The target is thymidine kinase from Marseilleviridae.

Target sequence: MYSNSGLEIICGPMRSGKTTELRRRLGVFSSIGFKVLYVNSSKDTRKGPDNSTNFSTHNSELSGRNNAFPSQKVLFIKDIDFTDFDVIGIDEAQFFKEEDFALRVMNIVRSGKRVILSGLDGDSTQKKMGKILSLIPQADTVSKLLASCEFCAKKKLMVPAPFTKRLSDEQEQEVIGNDYASVCRACL

Starting binder sequence: RRVREIPDKREAAALMLSADPSQNFAALEAEAKKAGFGSNSNPALSLDGKYIYVLDQDEKKFYRIDR

In silico complex, binder last:
């Protein structure tokens, strides 16, 4: 039996399925009676079809998990209205760069809530991104997800991709269809 | 392939929340679809790989597929 309070961290590169995993966990909690809240940053300008919890995600191929949750879009963690909820999923947590990020997240946990952070762990230079990693010592679980290497996939090879690479070559950008790709170490 | 309901929802949820988060979710969705689950299902692979747990999010019922 899971307790109501705790901290979980989901991290990894783009297209590693972080948002899918966050929504999977929220769906399970919701189905056994927990009140769940999905939170995103106001700095995240991507929008879903109805500007709701049905946001488009980095993993647009996912179907069958279109579970609508109450949602909030906030600029800072302190702006989250969490009182009426049991489980708070915070997506794209790398966008929350405030100095009191860790304090504010732990205030929610210490009020008896479960917080699940989902976000990028590294930037395109493999430096830590945002403040999500500062909470690892306080997390009950940490899950680093891997993508599939997009360059190896063009060669029909399935190679795990821990890294995000910024694409500076216009031809690579057109082939991949993005300014960034998930890559293995060999393609970094 | 056998499909069985797990009547204890909290036990089923605990099993699904313990799933390896690195699982190939798209492949699990495809297996769940072959077993007759709709597009609003939420699958998770058991740690030993022997079962697929499926939450039917419309019914709010949990199932186990023997792989």
């Amino acid at each position: 039996m899971y307790s109501n309070s705790g901290l979980e961290i989901i991290c990894g590169p783009m297209r590693s399925g972080k948002t899918t995993e966050l929504r999977r966990r929220l769906g399970v909690f919701s189905s056994i009676g927990f009140k769940v809240l999905y939170v995103n940053s106001s700095k995240d300008t991507r929008k879903g079809p109805d500007n709701s919890t049905n946001f488009s995600t980095h993993n647009s191929e996912l179907s069958g998990r279109n579970n609508a949750f109450p949602s909030q879009k906030v600029l800072f963690i302190k702006d989250i209205d969490f009182t009426d909820f049991d489980v708070i999923g915070i997506d794209e947590a790398q966008f929350f760069k405030e100095e009191d990020f860790a304090l504010r997240v732990m205030n929610i946990v210490r009020s008896g809530k479960r917080v699940i952070l989902s976000g990028l762990d590294g930037d395109s230079t493999q430096k830590k991104m945002g403040k999500i990693l500062s909470l690892i010592p306080q997390a009950d679980t940490v899950s680093k997800l891997l993508a599939s290497c997009e360059f190896c996939a063009k060669k029909k090879l399935m190679v795990p991709a821990p890294f995000t690479k910024r694409l500076s070559d216009e031809q690579e950008q057109e082939v991949i269809g993005n300014d960034y790709a998930s890559v293995c170490r060999a393609c970094l | 392939r056998r499909v069985r309901e797990i009547p204890d929802k909290r036990e089923a949820a605990a099993l699904m929340l313990s799933a390896d988060p690195s699982q190939n979710f798209a492949a699990l969705e495809a297996e769940a679809k072959k077993a007759g689950f709709g597009s609003n299902s939420n699958p998770a692979l058991s740690l030993d790989g022997k079962y697929i747990y499926v939450l039917d999010q419309d019914e709010k019922k949990f199932y186990r597929i023997d792989r």

All structures and outcomes described here are computational predictions, not laboratory measurements.

In round 1, with L17M applied, binding to the target is presumably reduced. Leu17, in the binder's first helix, rests against target Arg25, Val28 and Phe29. Methionine reaches the same residues, but binder Leu55 loses its contact with target Val28. The branched leucine may fill this largely nonpolar site better than a flexible, unbranched chain does.

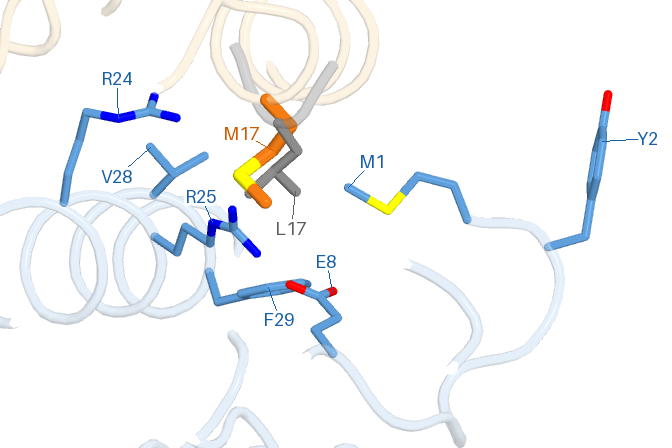
L17M beside target Arg25, Val28 and Phe29, with the old side chain in gray, the new one in orange and target residues in blue. Dashes in these pictures mark polar contacts in a single prediction; the text follows the consensus of the predictions, so the two can differ.

In round 2, M16L+F25R is predicted to render the binder less potent at binding the target. In the first helix, Leu16 keeps both the backbone hydrogen bond to target Arg24 and the packing on Val28 that Met16 provides. In the second helix, Phe25 lies against target Thr20, Arg24 and Arg65, whereas Arg25 gives up this packing and brings a positive charge close to Arg24. Lost packing and repulsion are plausible causes, although neither mutation is tested alone.

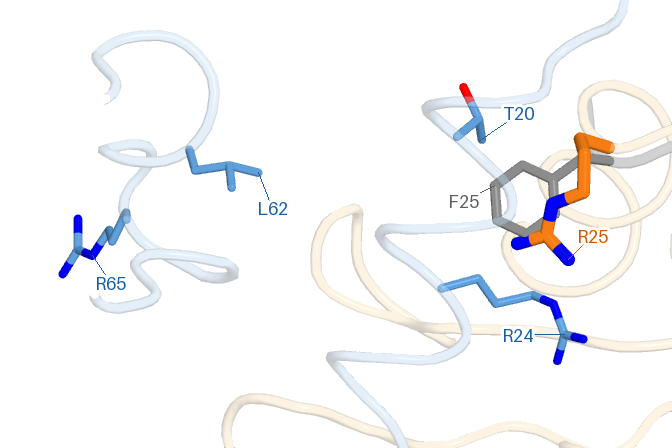
F25R with target Thr20, Arg24 and Arg65.

In round 3, E29L likely favors complex formation, and the variant becomes the baseline. Glu29, in the binder's second helix, only grazes target Arg65, and Leu29 makes no lasting contact with the target. The contacts do not explain the gain, though leucine might help to stabilize the binder's own fold.

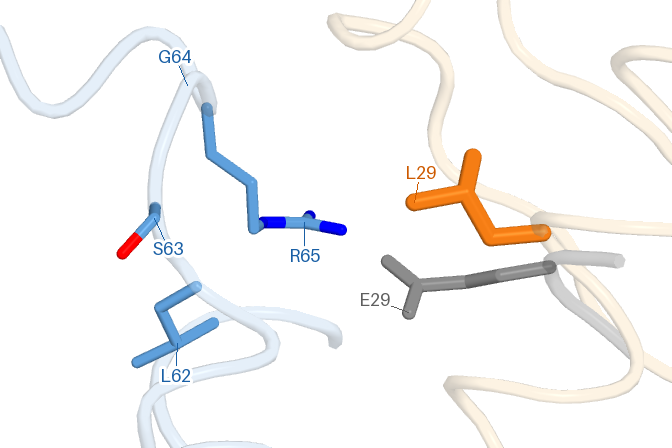
E29L near the target segment from Leu62 to Arg65.

In round 4, with S39Q+N42F applied, binding is expected to be greatly reduced. Asn42, in the binder's second strand, packs against target Arg24 and hydrogen-bonds to its backbone. Phe42 cannot form that bond and instead spreads over target Arg23, Arg24, Gly27 and Arg65. At loop position 39, glutamine replaces a marginally engaged serine and makes hydrogen bonds to target Ser63 and Arg65. Binder Leu55 and Phe62 gain contacts, but Phe25 loses its packing on target Arg24. The broader interface may not compensate for the disruption around Arg24.

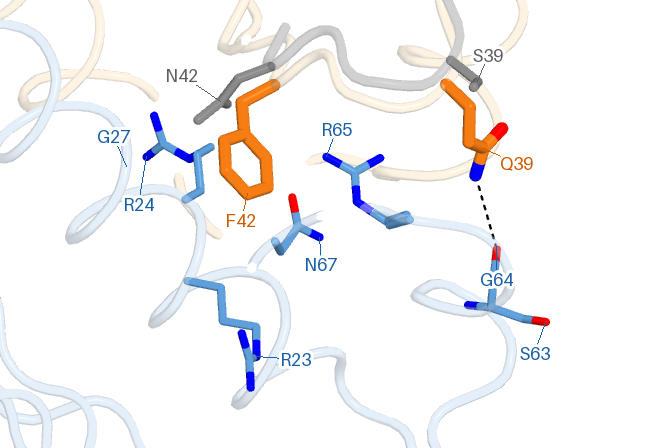
S39Q+N42F with target Arg23, Arg24, Gly27, Ser63 and Arg65.

In round 5, A19E+A26H renders the binder less potent in the prediction. Ala19, in a binder loop, brushes target Arg24, and Glu19 forms no stable contact despite its complementary charge. His26, in the second helix, reaches target Leu62, where alanine has no steady partner. Elsewhere, binder Gln23 hydrogen-bonds to the backbone of target Leu146, while binder Asn40 packs on target Arg65 and Asp58 forms a salt bridge with it. These added contacts leave the decline unexplained.

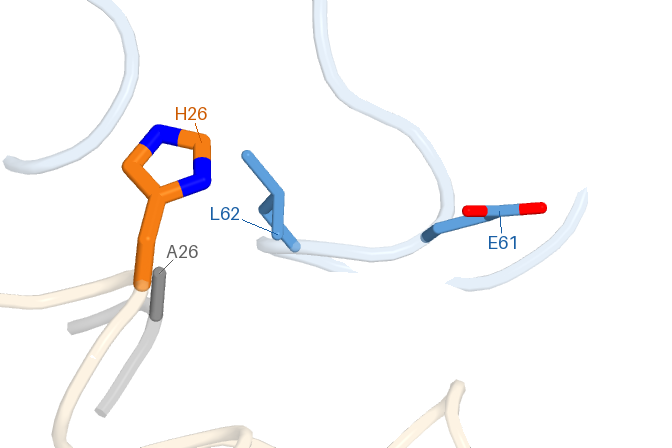
A26H beside target Glu61 and Leu62.

In round 6, N42D likely disfavors complex formation strongly. Asp42 forms a salt bridge with target Arg65, and binder Ser39 gains a backbone hydrogen bond to the same residue, but both the packing on target Arg24 and the hydrogen bond to its backbone disappear. Aspartate is close to asparagine in size yet lacks the amide that can donate a hydrogen bond. Together with round 4, this suggests that the bond to Arg24 is worth more than new contacts with Arg65.

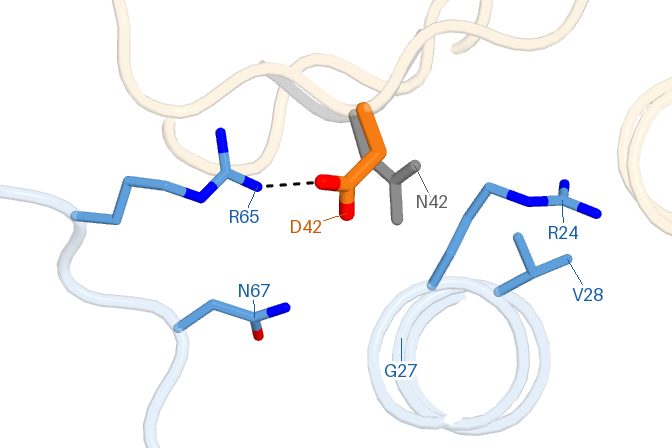
N42D with target Arg24, Gly27, Val28 and Arg65.

In round 7, with A14M+S18A applied, binding is presumably enhanced, and both mutations join E29L in the baseline. Ala14 and Ser18, in the binder's first helix, make only glancing contact with target Tyr2, and neither replacement engages the target steadily. No new contact accounts for the improvement. Alanine favors helices more than serine does, so a steadier helix is one possibility, but the two contributions cannot be separated.

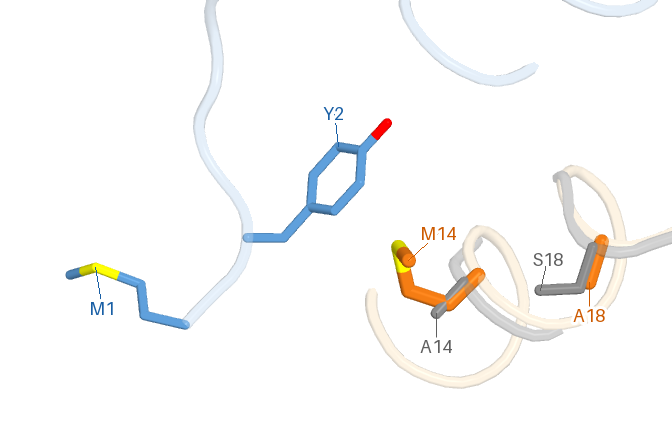
A14M+S18A near target Met1 and Tyr2.

In round 8, A19Y+L55F is expected to render the binder far less potent. In the baseline, Leu55 in the binder's third strand sits against target Val28 and Ser31, while Ala19 is only just in reach of Arg24. The variant cannot be placed on the target with confidence, so its contacts are unknown. A phenyl ring may crowd the site that leucine fills, although the bulky tyrosine could also be responsible.

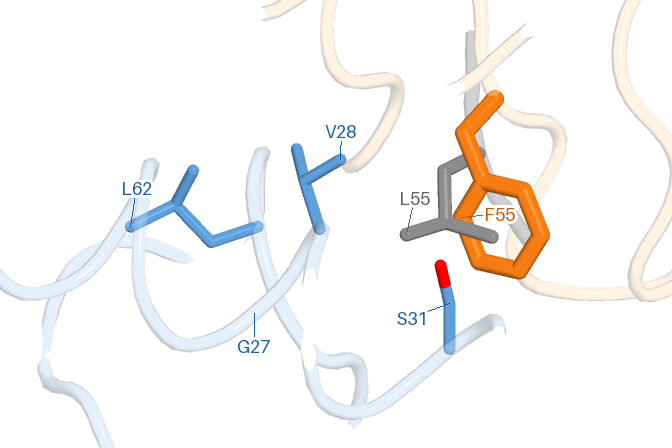
L55F with target Gly27, Val28 and Ser31.

In round 9, K9P+L29F likely disfavors complex formation by a wide margin. Position 9, in the binder's first helix, skims target Ile32 as either lysine or proline. Unlike Leu29, Phe29 packs against target Glu61 and Leu62, and binder Leu17 gains a backbone hydrogen bond to target Tyr2. The contacts offer no reason for the loss. Proline could disturb the helix, or the larger ring could shift how the binder sits.

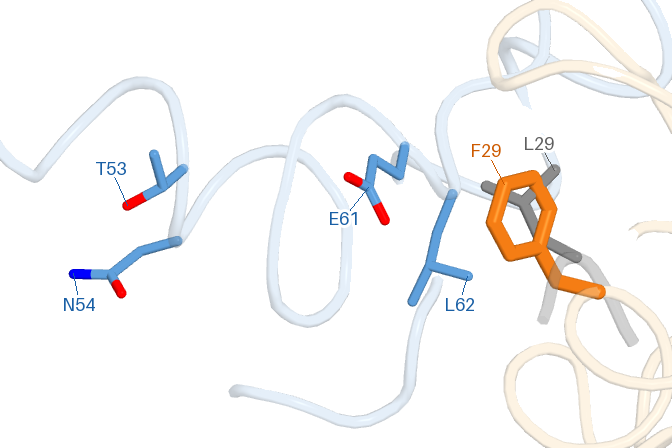
L29F beside target Glu61 and Leu62.

In round 10, with Q57T+D58F applied, predicted binding is sharply reduced. Both positions lie in a binder loop. Gln57 has only slight contact with target Gly27 and Asn67 in the baseline, and threonine loses even this, while position 58 has no steady target partner before or after. So little changes at the interface that the cause may lie in the loop itself, where aspartate often supports a turn.

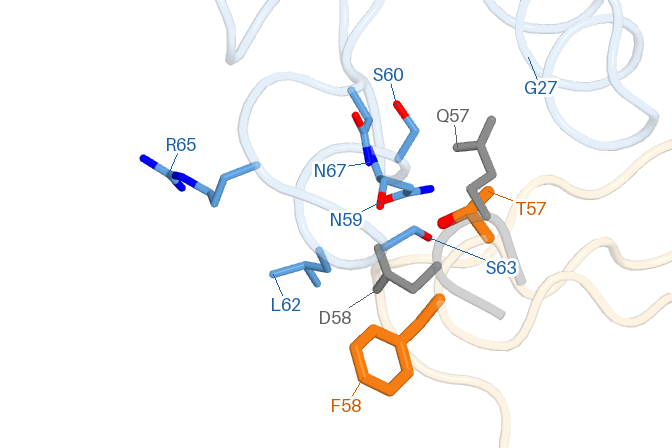
Q57T+D58F with target Gly27, Arg65 and Asn67.

In round 11, A13Y renders the binder much less potent according to the prediction. Ala13, in the first helix, packs directly against target Ile32, and with tyrosine in its place no reliable bound arrangement emerges. The helix probably approaches the target too closely here to admit a large aromatic side chain.

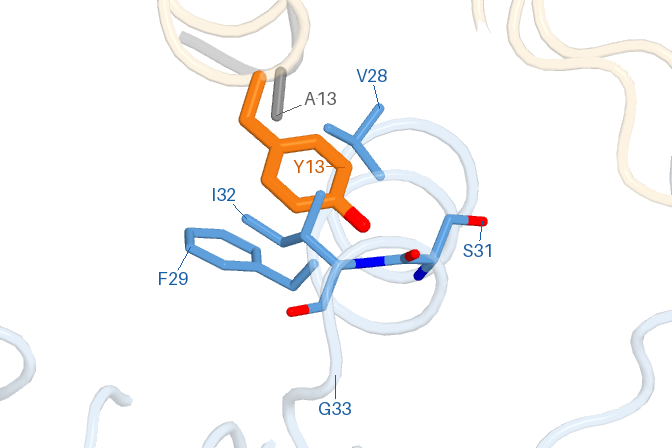
A13Y laid onto the baseline's pose, with target Val28, Phe29, Ser31 and Ile32.

In round 12, L29E+Q57N likely disfavors complex formation markedly. The restored Glu29, like Leu29, has no persistent target contact, and the shorter Asn57 trades faint contacts with target Gly27 and Asn67 for an equally faint one with Asn66. Binder Ala44 gains packing on target Arg24, while Leu55 loses Val28. The result agrees with the preference for leucine in round 3, though Q57N may contribute.

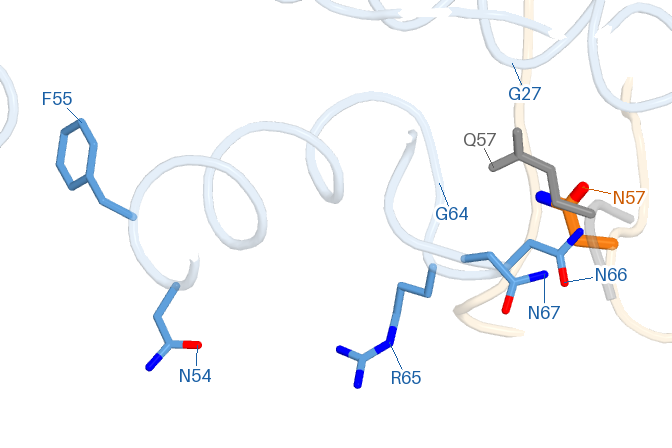
Q57N with target Gly27, Asn66 and Asn67.

In round 13, with L17F+F25Y applied, binding is presumably much reduced. Phe17 retains the contacts of Leu17 with target Val28 and Phe29 but loses Arg25. Tyr25 packs on target Thr20 and Arg24 as Phe25 does, and binder Gln57 gains a hydrogen bond to target Asn67. A poorer fit at position 17 would be consistent with round 1, but a penalty from the tyrosine hydroxyl cannot be excluded.

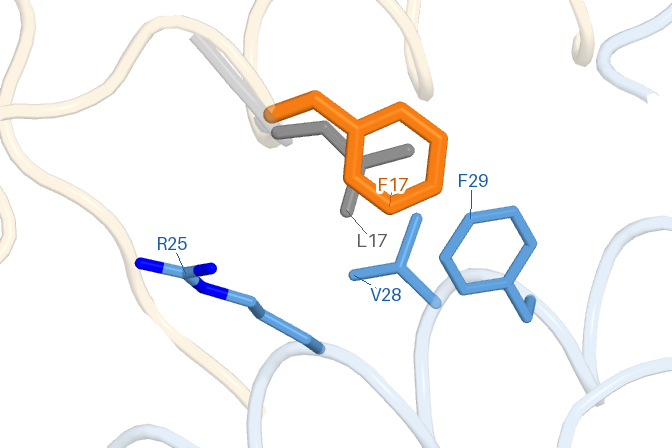
L17F against target Arg25, Val28 and Phe29.

In round 14, A19E+S22K is predicted to render the binder far less potent. The slight contacts of Ala19 with target Arg24 and of Ser22 with target Leu145 give way to no steady contact at either position. Binder Pro21, which lies between them, also loses its packing on target Glu21. Long, charged side chains may unsettle this loop, and as in round 5, Glu19 fails to pair with Arg24.

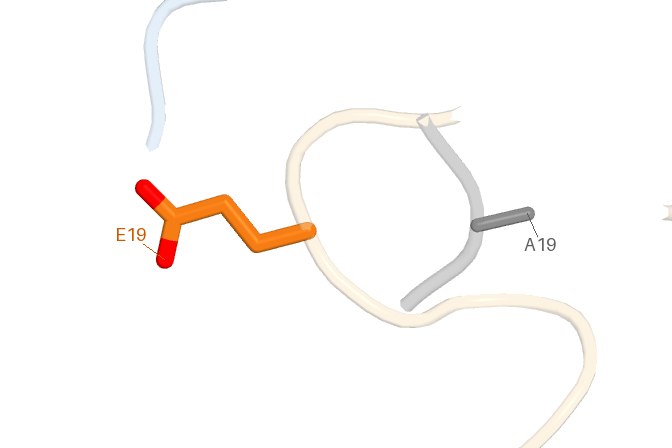
A19E, with the baseline binder laid onto the new pose and no target residue close enough to be drawn.

In round 15, L17A likely disfavors complex formation severely. Leu17 spans target Arg25, Val28 and Phe29, and once it is trimmed to a methyl group the binder has no dependable modelled position on the target. Alongside the methionine and phenylalanine variants, this suggests that the site needs both the bulk and the shape of leucine.

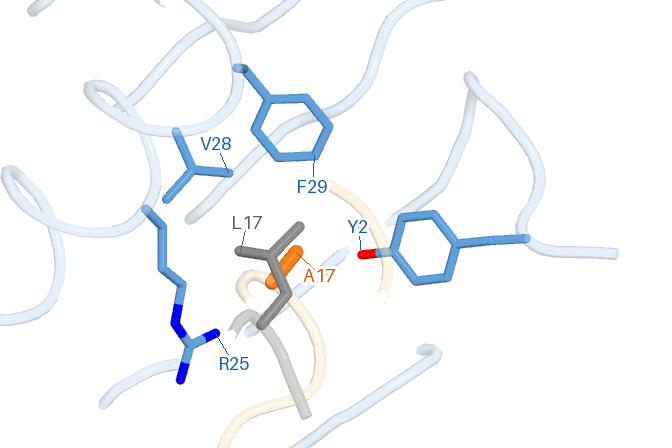
L17A with target Tyr2, Arg25, Val28 and Phe29.

The best design overall is the baseline from round 7, carrying A14M+S18A+E29L. It is predicted to bind far better than the starting binder, and its interface is modelled with confidence.

Final binder sequence: RRVREIPDKREAAMLMLAADPSQNFAALLAEAKKAGFGSNSNPALSLDGKYIYVLDQDEKKFYRIDR

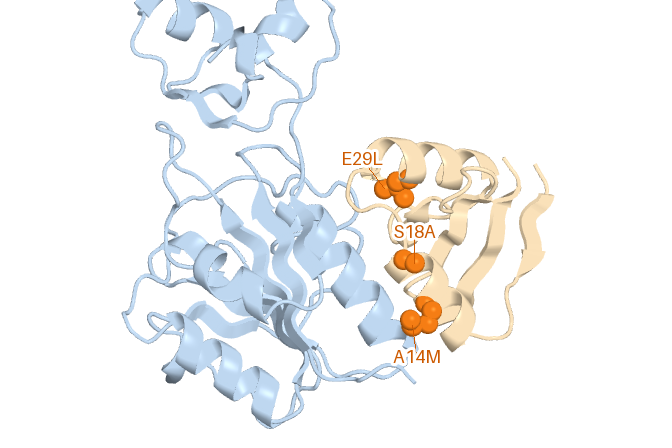
The final complex, with the target in pale blue, the binder in pale orange and the side chains of A14M+S18A+E29L as orange spheres.

The predictions favor a binder that fits closely along the target helix from Thr20 to Ile32, mainly through nonpolar side chains. Binder position 13 is best kept small against target Ile32, and position 17 prefers leucine against Arg25, Val28 and Phe29. Around target Arg24, the favored arrangement is the amide of binder Asn42 bonded to the target backbone, a backbone hydrogen bond from Met16, and the ring of Phe25, which also covers Thr20. Binder Met16 and Leu55 pack on target Val28, Leu55 also on Ser31, Phe62 on Ile32, and Pro21 on Glu21, Ser143 and Leu145. Of these, only positions 13, 17 and 42 are tested by single mutations.

The predictions argue against bulk at binder position 13, reshaping Leu17 and replacing Asn42. Less directly, they discourage positive charge beside target Arg24, a larger ring at binder position 55, proline in the first helix, and changes to the loops at positions 19 to 22 and 57 to 58. Extra contacts with the target segment from Glu61 to Asn67 bring no predicted net gain in these variants. The favored mutations instead place nonpolar, helix-compatible residues just outside the interface and leave its central contacts intact.